# Recognition of diadenosine hexaphosphate hydrolase by a minibinder

The target was diadenosine hexaphosphate hydrolase.

Target sequence: MIEATSCGGVVIHRGKILTLYKSYRNRYEGWVLPKGTVEPGETHEQTALREVMEEAGVRATIVKYIGKSQYNFTVPEDVVFKEVHWYLMTADNYHSKPQREEFFVDSGYYKFHEIYHLLRFSNEKQIVERAYQEYLEMRSNGLWGKQHKYY

Starting binder: SKAKKLLDDLDQYLAEIINELKEKGKIDISAVKDLLDAYKDVKKSGKKESEEIAKELKKEITLFYKAIIAILKKIDLDKLSKEEKKVVKEIKY

Predicted complex (target, then binder):
Amino acid sequence: MIEATSCGGVVIHRGKILTLYKSYRNRYEGWVLPKGTVEPGETHEQTALREVMEEAGVRATIVKYIGKSQYNFTVPEDVVFKEVHWYLMTADNYHSKPQREEFFVDSGYYKFHEIYHLLRFSNEKQIVERAYQEYLEMRSNGLWGKQHKYY
Amino acid sequence: SKAKKLLDDLDQYLAEIINELKEKGKIDISAVKDLLDAYKDVKKSGKKESEEIAKELKKEITLFYKAIIAILKKIDLDKLSKEEKKVVKEIKY
């Protein structure tokens, strides 16, 4: 069995969602959420924040856990099992800087309806939809931003 | 590393292909060959990594080849073009 755990974030600022454009060999390209593999000694939250900073140049703050997505496939006598843990996050502004050395060539904050259709992977579309509903609920209940260390 | 991050993306594409085959009974042979070629690139890049990382990459790429072969065994060869049949037979390496 091969298992891998990654963590990522749905970063929302003023209702817009941080997304990265990844392009490898002009064949494997599309808009994706920031995520990456857990490193030795990291918690899932530490991984998610690090990957958002590394890939998008965004210093984010975790609001809550959204859930996980999974993809797997079975081979004779073994299985590959991979999962991503997703966190809802905030940022203080619209700044972003894609990490070109890891094939991220564009980035920015986009409206939910725009990026939902553009996201490359269906599991990331599902995560963004869930995160956006959580954001709307928290906003309508006056809870959005209450976990920031503002005074 | 760059090789590990690319491998994660390619595995996501592979999972989509497997899911589409399960749900619709269809497979895009061109997409499978392109994915195999991209995994070969990861294997070559992994030889430039530390011995530990290269060993991990080789292990995952080996399981990827097994998954591709399993997918190809489910294909109805009678529905493939002559060129697609040739690609399927060549992928076993």

None of these binders was made or tested; structures and binding effects alike were predicted.

## The surface around target Tyr28 and Phe121

The starting binder served as the first template. L10P replaced Leu10 in its helix 1, which rested against target Tyr28. Modeling suggested that the binder lost much of its affinity, and the mutation was dropped. The variant could not be placed reliably on the target. Proline lacks a backbone amide hydrogen, so it probably disrupted the helix as well as removing a nonpolar contact.

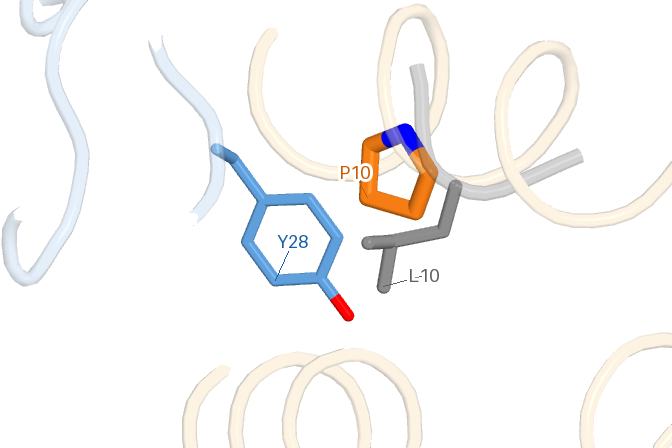
L10P beside target Tyr28, with the old side chain in gray, the new one in orange and the target in blue. The close-ups each come from a single predicted structure, whose polar contacts are dashed; the text goes by what most predictions agree on, which may be fewer bonds.

A31E changed Ala31 in binder helix 2, which only grazed target Arg27 and Tyr28. The mutation was predicted to make the binder more potent, and this variant became the template. Glu31 formed a salt bridge with target Arg120 and hydrogen-bonded through its backbone to Tyr28, while binder Glu16 gained a hydrogen bond to the backbone of target Ser122. An acid plausibly suited this arginine-bearing surface.

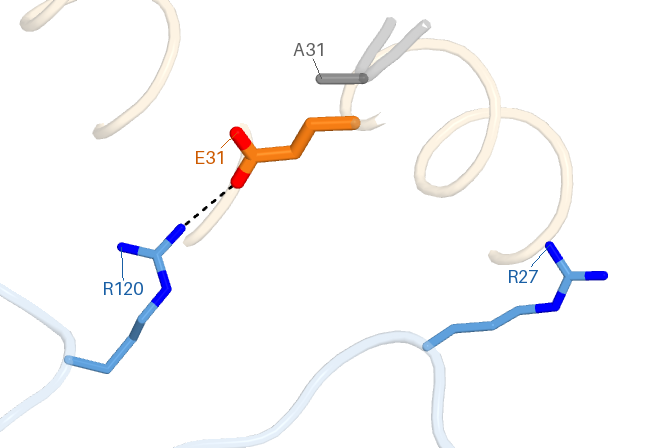
A31E with target Arg27 and Arg120.

Q12D altered Gln12 in binder helix 1, which lay against target Tyr71 and Phe121 and hydrogen-bonded to Glu124. Once it was introduced, the computed interaction weakened, and Gln12 was kept. Asp12 paired with target Lys35 and Lys82 and still touched Phe121, but it lost Tyr71 and sat near the negative Glu124. Repulsion and poorer packing probably outweighed the new salt bridges.

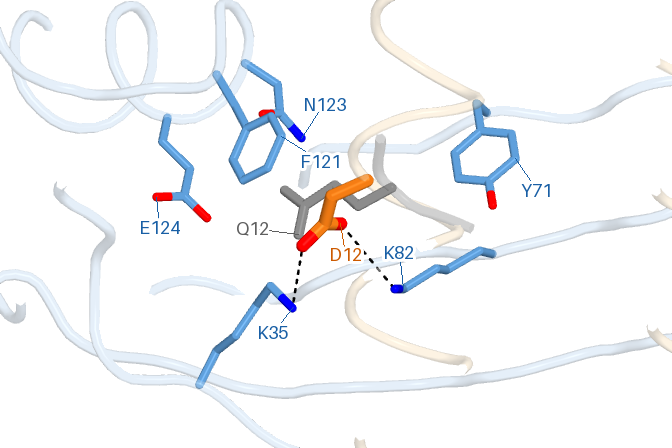
Q12D with target Lys35, Tyr71, Lys82, Phe121 and Glu124.

D9Y replaced Asp9 in binder helix 1, the salt-bridge partner of target Lys22. In this variant, predicted binding was stronger than in the template, and D9Y was carried forward with A31E. Tyr9 lay against target Lys22, Tyr28 and Phe121 and hydrogen-bonded to the Tyr28 backbone; binder Glu16 also gained a salt bridge with target Arg120. A ring spanning these residues appeared to be worth more than the ion pair it displaced.

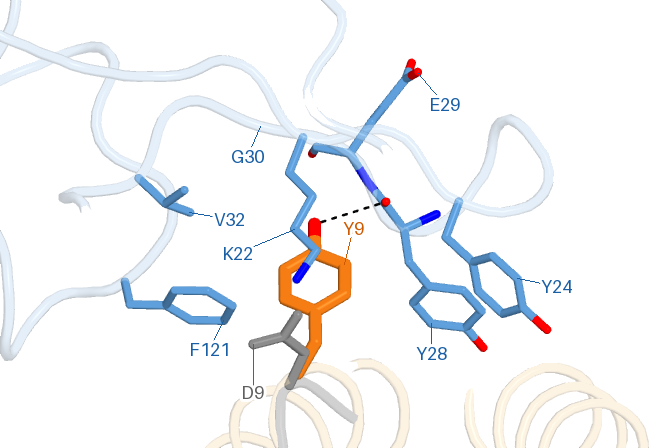
D9Y among target residues including Lys22, Tyr28 and Phe121.

L10V shortened binder Leu10, the helix 1 side chain that leaned on target Tyr28. Carrying it, the binder was expected to attach far less firmly, and the template stood. Valine made no lasting contact with the target, and binder Leu6 lost touch with target Phe103. The likely causes were shorter reach and branching at the beta carbon, which helices accommodate poorly.

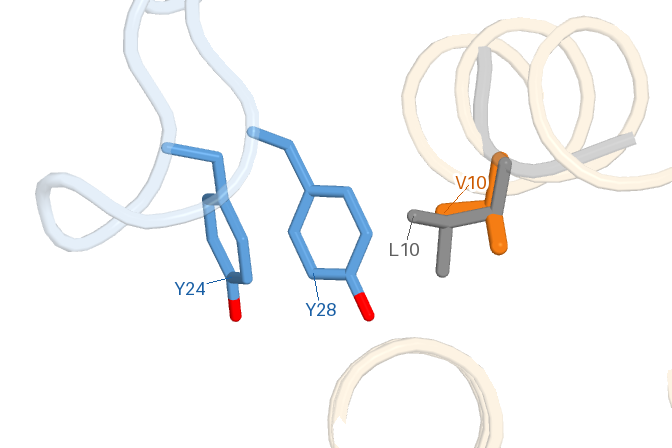
L10V with target Tyr24 and Tyr28.

Y9K put lysine in place of binder Tyr9, which touched target Lys22, Tyr28 and Phe121. Against the template, the variant lost heavily on predicted affinity, so Tyr9 stayed. No dependable bound arrangement emerged. Losing the ring and bringing a positive charge toward target Lys22 could explain why lysine suited a site so poorly that had accepted both aspartate and tyrosine.

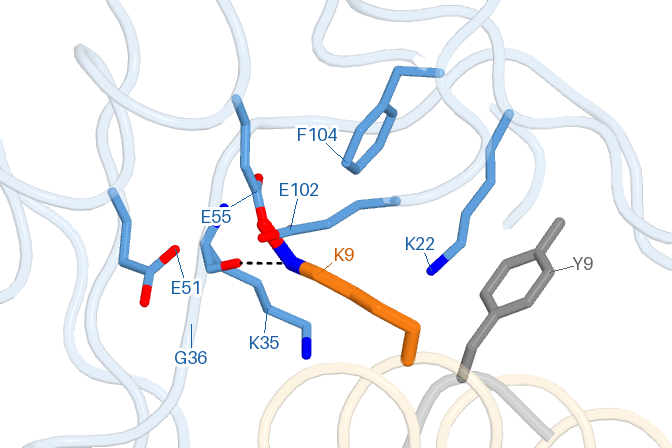
Y9K with target residues including Lys22, Lys35, Glu51, Glu55 and Glu102.

L35E changed Leu35 in binder helix 2, which pressed against target Tyr28 and hydrogen-bonded to it through the backbone. Modeling indicated a large loss of affinity, and leucine was retained. The variant's position on the target was uncertain. A carboxylate is costly to strip of water, and it was probably a poor substitute for a nonpolar group beside the tyrosine ring.

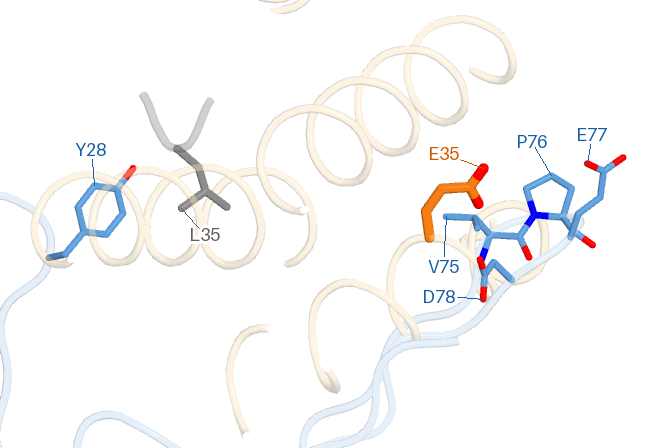
L35E laid onto the earlier design's pose, with target Tyr28, Val75, Pro76, Glu77 and Asp78.

Q12E exchanged the amide of binder Gln12, in contact with target Tyr71 and Phe121, for an acid of the same length. The mutation was predicted to render the binder less potent and was set aside. Glu12 kept both aromatic contacts and added a salt bridge to target Lys35, but lay close to Glu124. Because its packing survived, charge repulsion was the likelier problem.

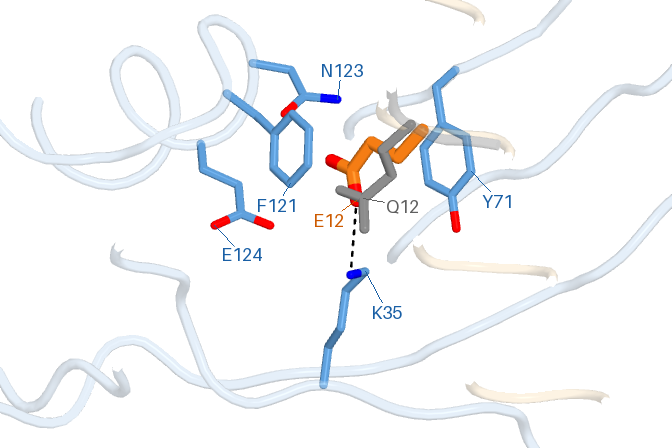
Q12E with target Lys35, Tyr71, Phe121, Asn123 and Glu124.

L10I swapped binder Leu10, the neighbor of target Tyr28, for its isomer. With this mutation in place, the modeled interaction weakened, and the template was unchanged. Ile10 held no consistent contact with the target. The penalty was milder than for valine or proline, but it suggested that the position needed leucine's shape and helical preference as well as its nonpolar bulk.

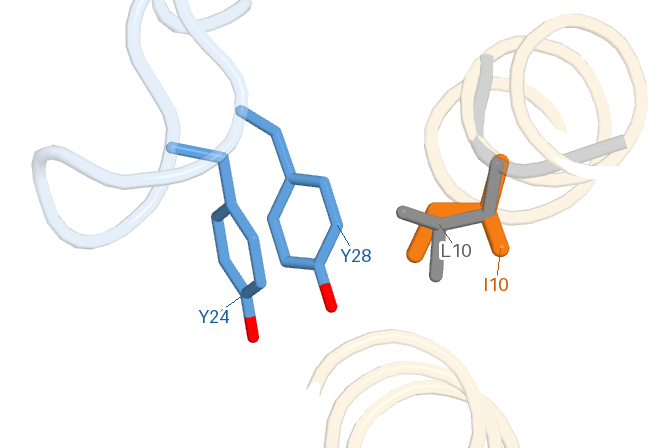
L10I with target Tyr24 and Tyr28.

Q12D was then tried on the template containing Tyr9, where binder Gln12 still met target Tyr71 and Phe121. Predicted binding was weaker than in the template, and the mutation was again discarded. Asp12 bridged to target Lys35 and kept Phe121, but lost Tyr71, while binder Asp11 parted from target Tyr71 and Phe73. Every acidic variant at position 12 placed its charge near target Glu124, supporting repulsion as a shared cause.

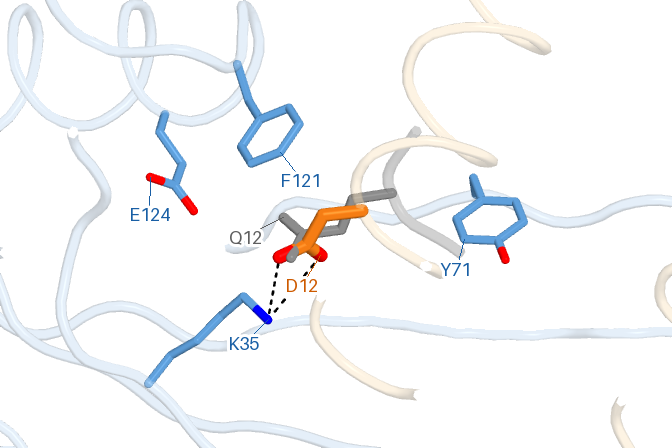
Q12D with target Lys35, Tyr71, Phe121 and Glu124.

## The strand at target Phe73 and the charges of Arg27 and Lys82

F64A removed the ring of Phe64 in binder helix 3, a residue with no persistent target contact. Carrying it, the binder was predicted to attach more firmly, and the mutation joined A31E+D9Y in the template. Ala64 touched target Phe73, and binder Gln12 gained a hydrogen bond to target Glu124. The smaller side chain may have let the helix settle closer to the target strand.

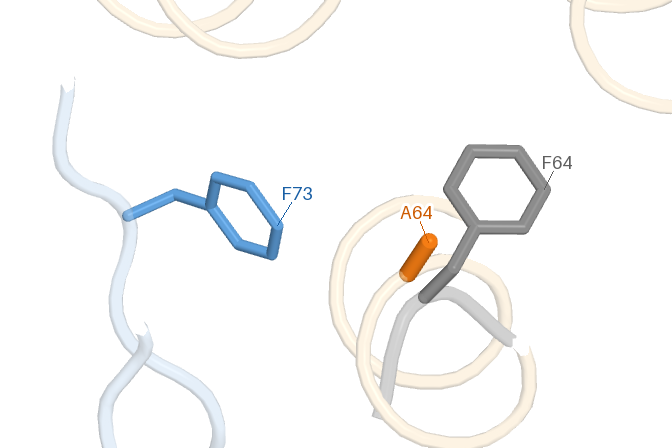
F64A with target Phe73.

D34E lengthened Asp34 in binder helix 2, which formed a salt bridge with target Arg27 and hydrogen-bonded through its backbone to Tyr28. The variant roughly tied with the template on predicted affinity and was not adopted. Glu34 kept the hydrogen bond and still lay against Arg27, but the salt bridge disappeared. That ion pair apparently contributed little.

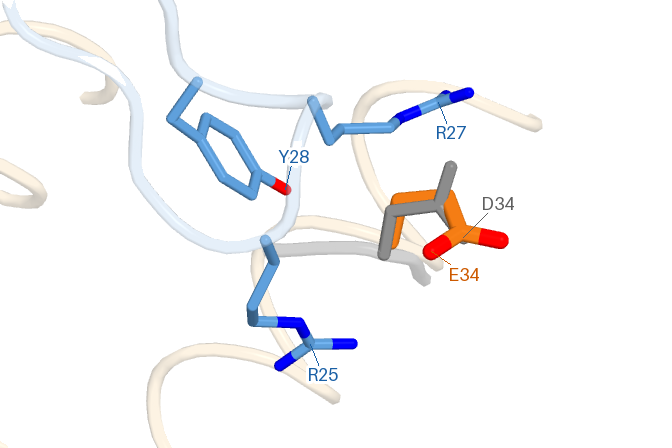
D34E with target Arg25, Arg27 and Tyr28.

D11V replaced Asp11 in binder helix 1, which touched target Tyr71 and Phe73 and paired with Lys82. Modeling suggested that the binder retained about the same affinity, and the template stood. Val11 contacted only Phe73, while binder Asp8 and Gln12 found new polar contacts with target Lys35. Such rearrangements may have offset what was lost.

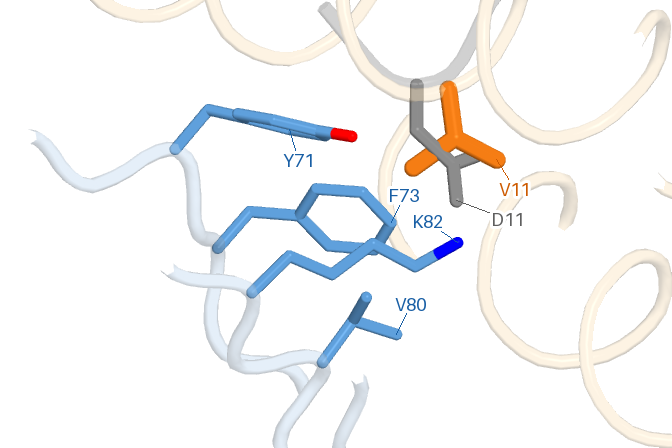
D11V with target Tyr71, Phe73, Val80 and Lys82.

L7D placed an acid at Leu7 in binder helix 1, which had no regular partner on the target. The mutation was predicted to leave the binder far less potent and was rejected. Asp7 merely brushed target Lys82, and binder Ala38 and Val42 lost target Arg25 and Tyr24, respectively. These contacts hardly explained so large an effect; leucine may instead have supported the packing of the binder's own helices.

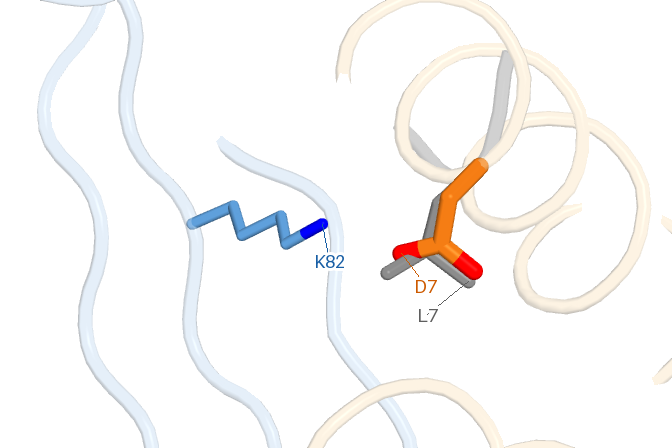
L7D with target Lys82.

## The acidic patch and the strands at target Tyr71 and Ile2

K5L changed Lys5 in binder helix 1, which formed salt bridges with target Glu51, Glu54 and Glu102. Once it was introduced, the computed interaction persisted essentially unaltered, and the template kept lysine. Leu5 simply rested on Glu102, while binder Asp8 gained contacts with target Lys35 and Tyr71. The lysine's ion pairs may have offered little net benefit in competition with water.

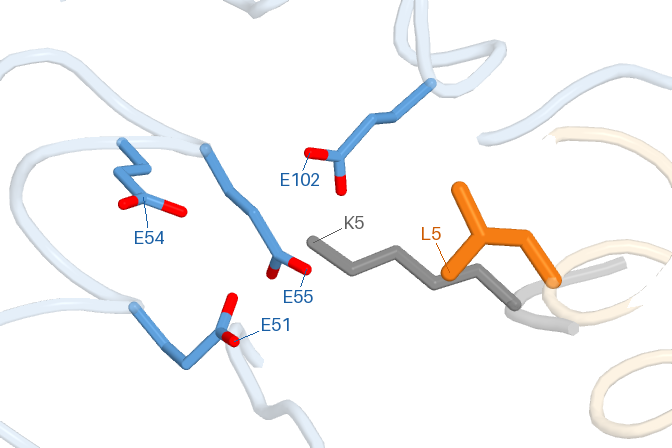
K5L with target Glu51, Glu54, Glu55 and Glu102.

A15I enlarged Ala15 in binder helix 1, which sat against target Tyr71. Predicted binding was about as strong as in the template, which remained in place. Ile15 reached target Asn72 and Phe73 as well as Tyr71, but binder Gln12 and Glu16 lost their hydrogen bonds to target Glu124 and Ser122. The added packing and the polar losses may have canceled.

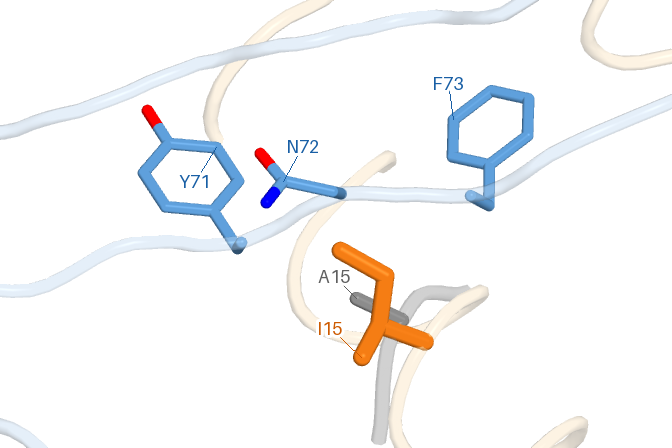
A15I with target Tyr71, Asn72 and Phe73.

E60F replaced Glu60 in binder helix 3, which touched target Ile2 and paired with Lys82. Carrying it, the binder was expected to attach with similar firmness, and the mutation was not taken up. Phe60 kept the Ile2 contact without the salt bridge, suggesting that this position did not depend on charge.

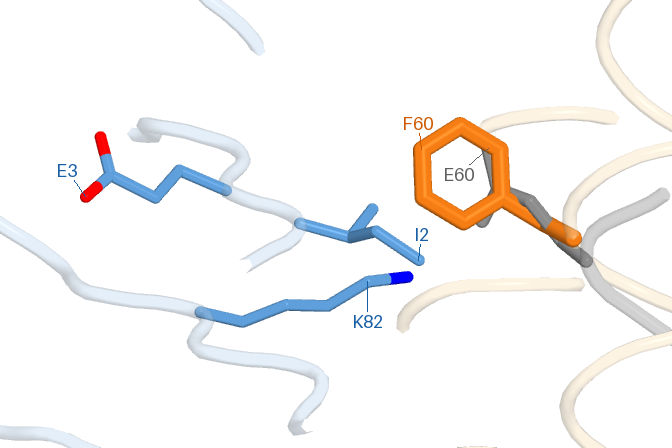
E60F with target Ile2, Glu3 and Lys82.

## The interface as a whole

The best variant was A31E+D9Y+F64A, predicted to bind far better than the starting binder, with a confidently modeled interface.

Final binder: SKAKKLLDYLDQYLAEIINELKEKGKIDISEVKDLLDAYKDVKKSGKKESEEIAKELKKEITLAYKAIIAILKKIDLDKLSKEEKKVVKEIKY

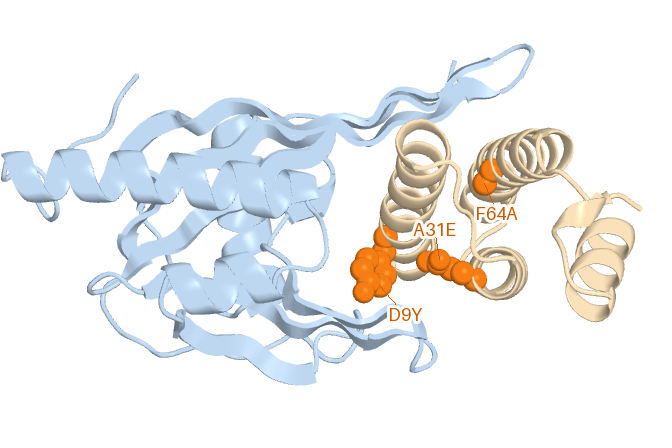
The final complex, with the target in pale blue, the binder in pale orange and the side chains of A31E+D9Y+F64A as orange spheres.

The predictions favored a binder that surrounded target Tyr28 with well-fitted aromatic and nonpolar groups: tyrosine at binder position 9, able to reach target Phe121 and form a hydrogen bond as well, and leucine at positions 10 and 35. Position 12 did best with neutral glutamine beside target Glu124, and position 64 with a small side chain facing target Phe73. Glutamate was preferred to alanine at 31, although its direct contacts did not persist in the final complex, where binder Glu16 paired with target Arg120.

Binder positions 5, 11, 34 and 60 each gave up salt bridges at little predicted cost, and extra bulk at 15 brought no clear gain. The predictions disfavored proline or beta-branched residues at 10, lysine at 9, an acid at 12, and an acid in place of Leu35 or Leu7, even though Leu7 made no lasting contact with the target.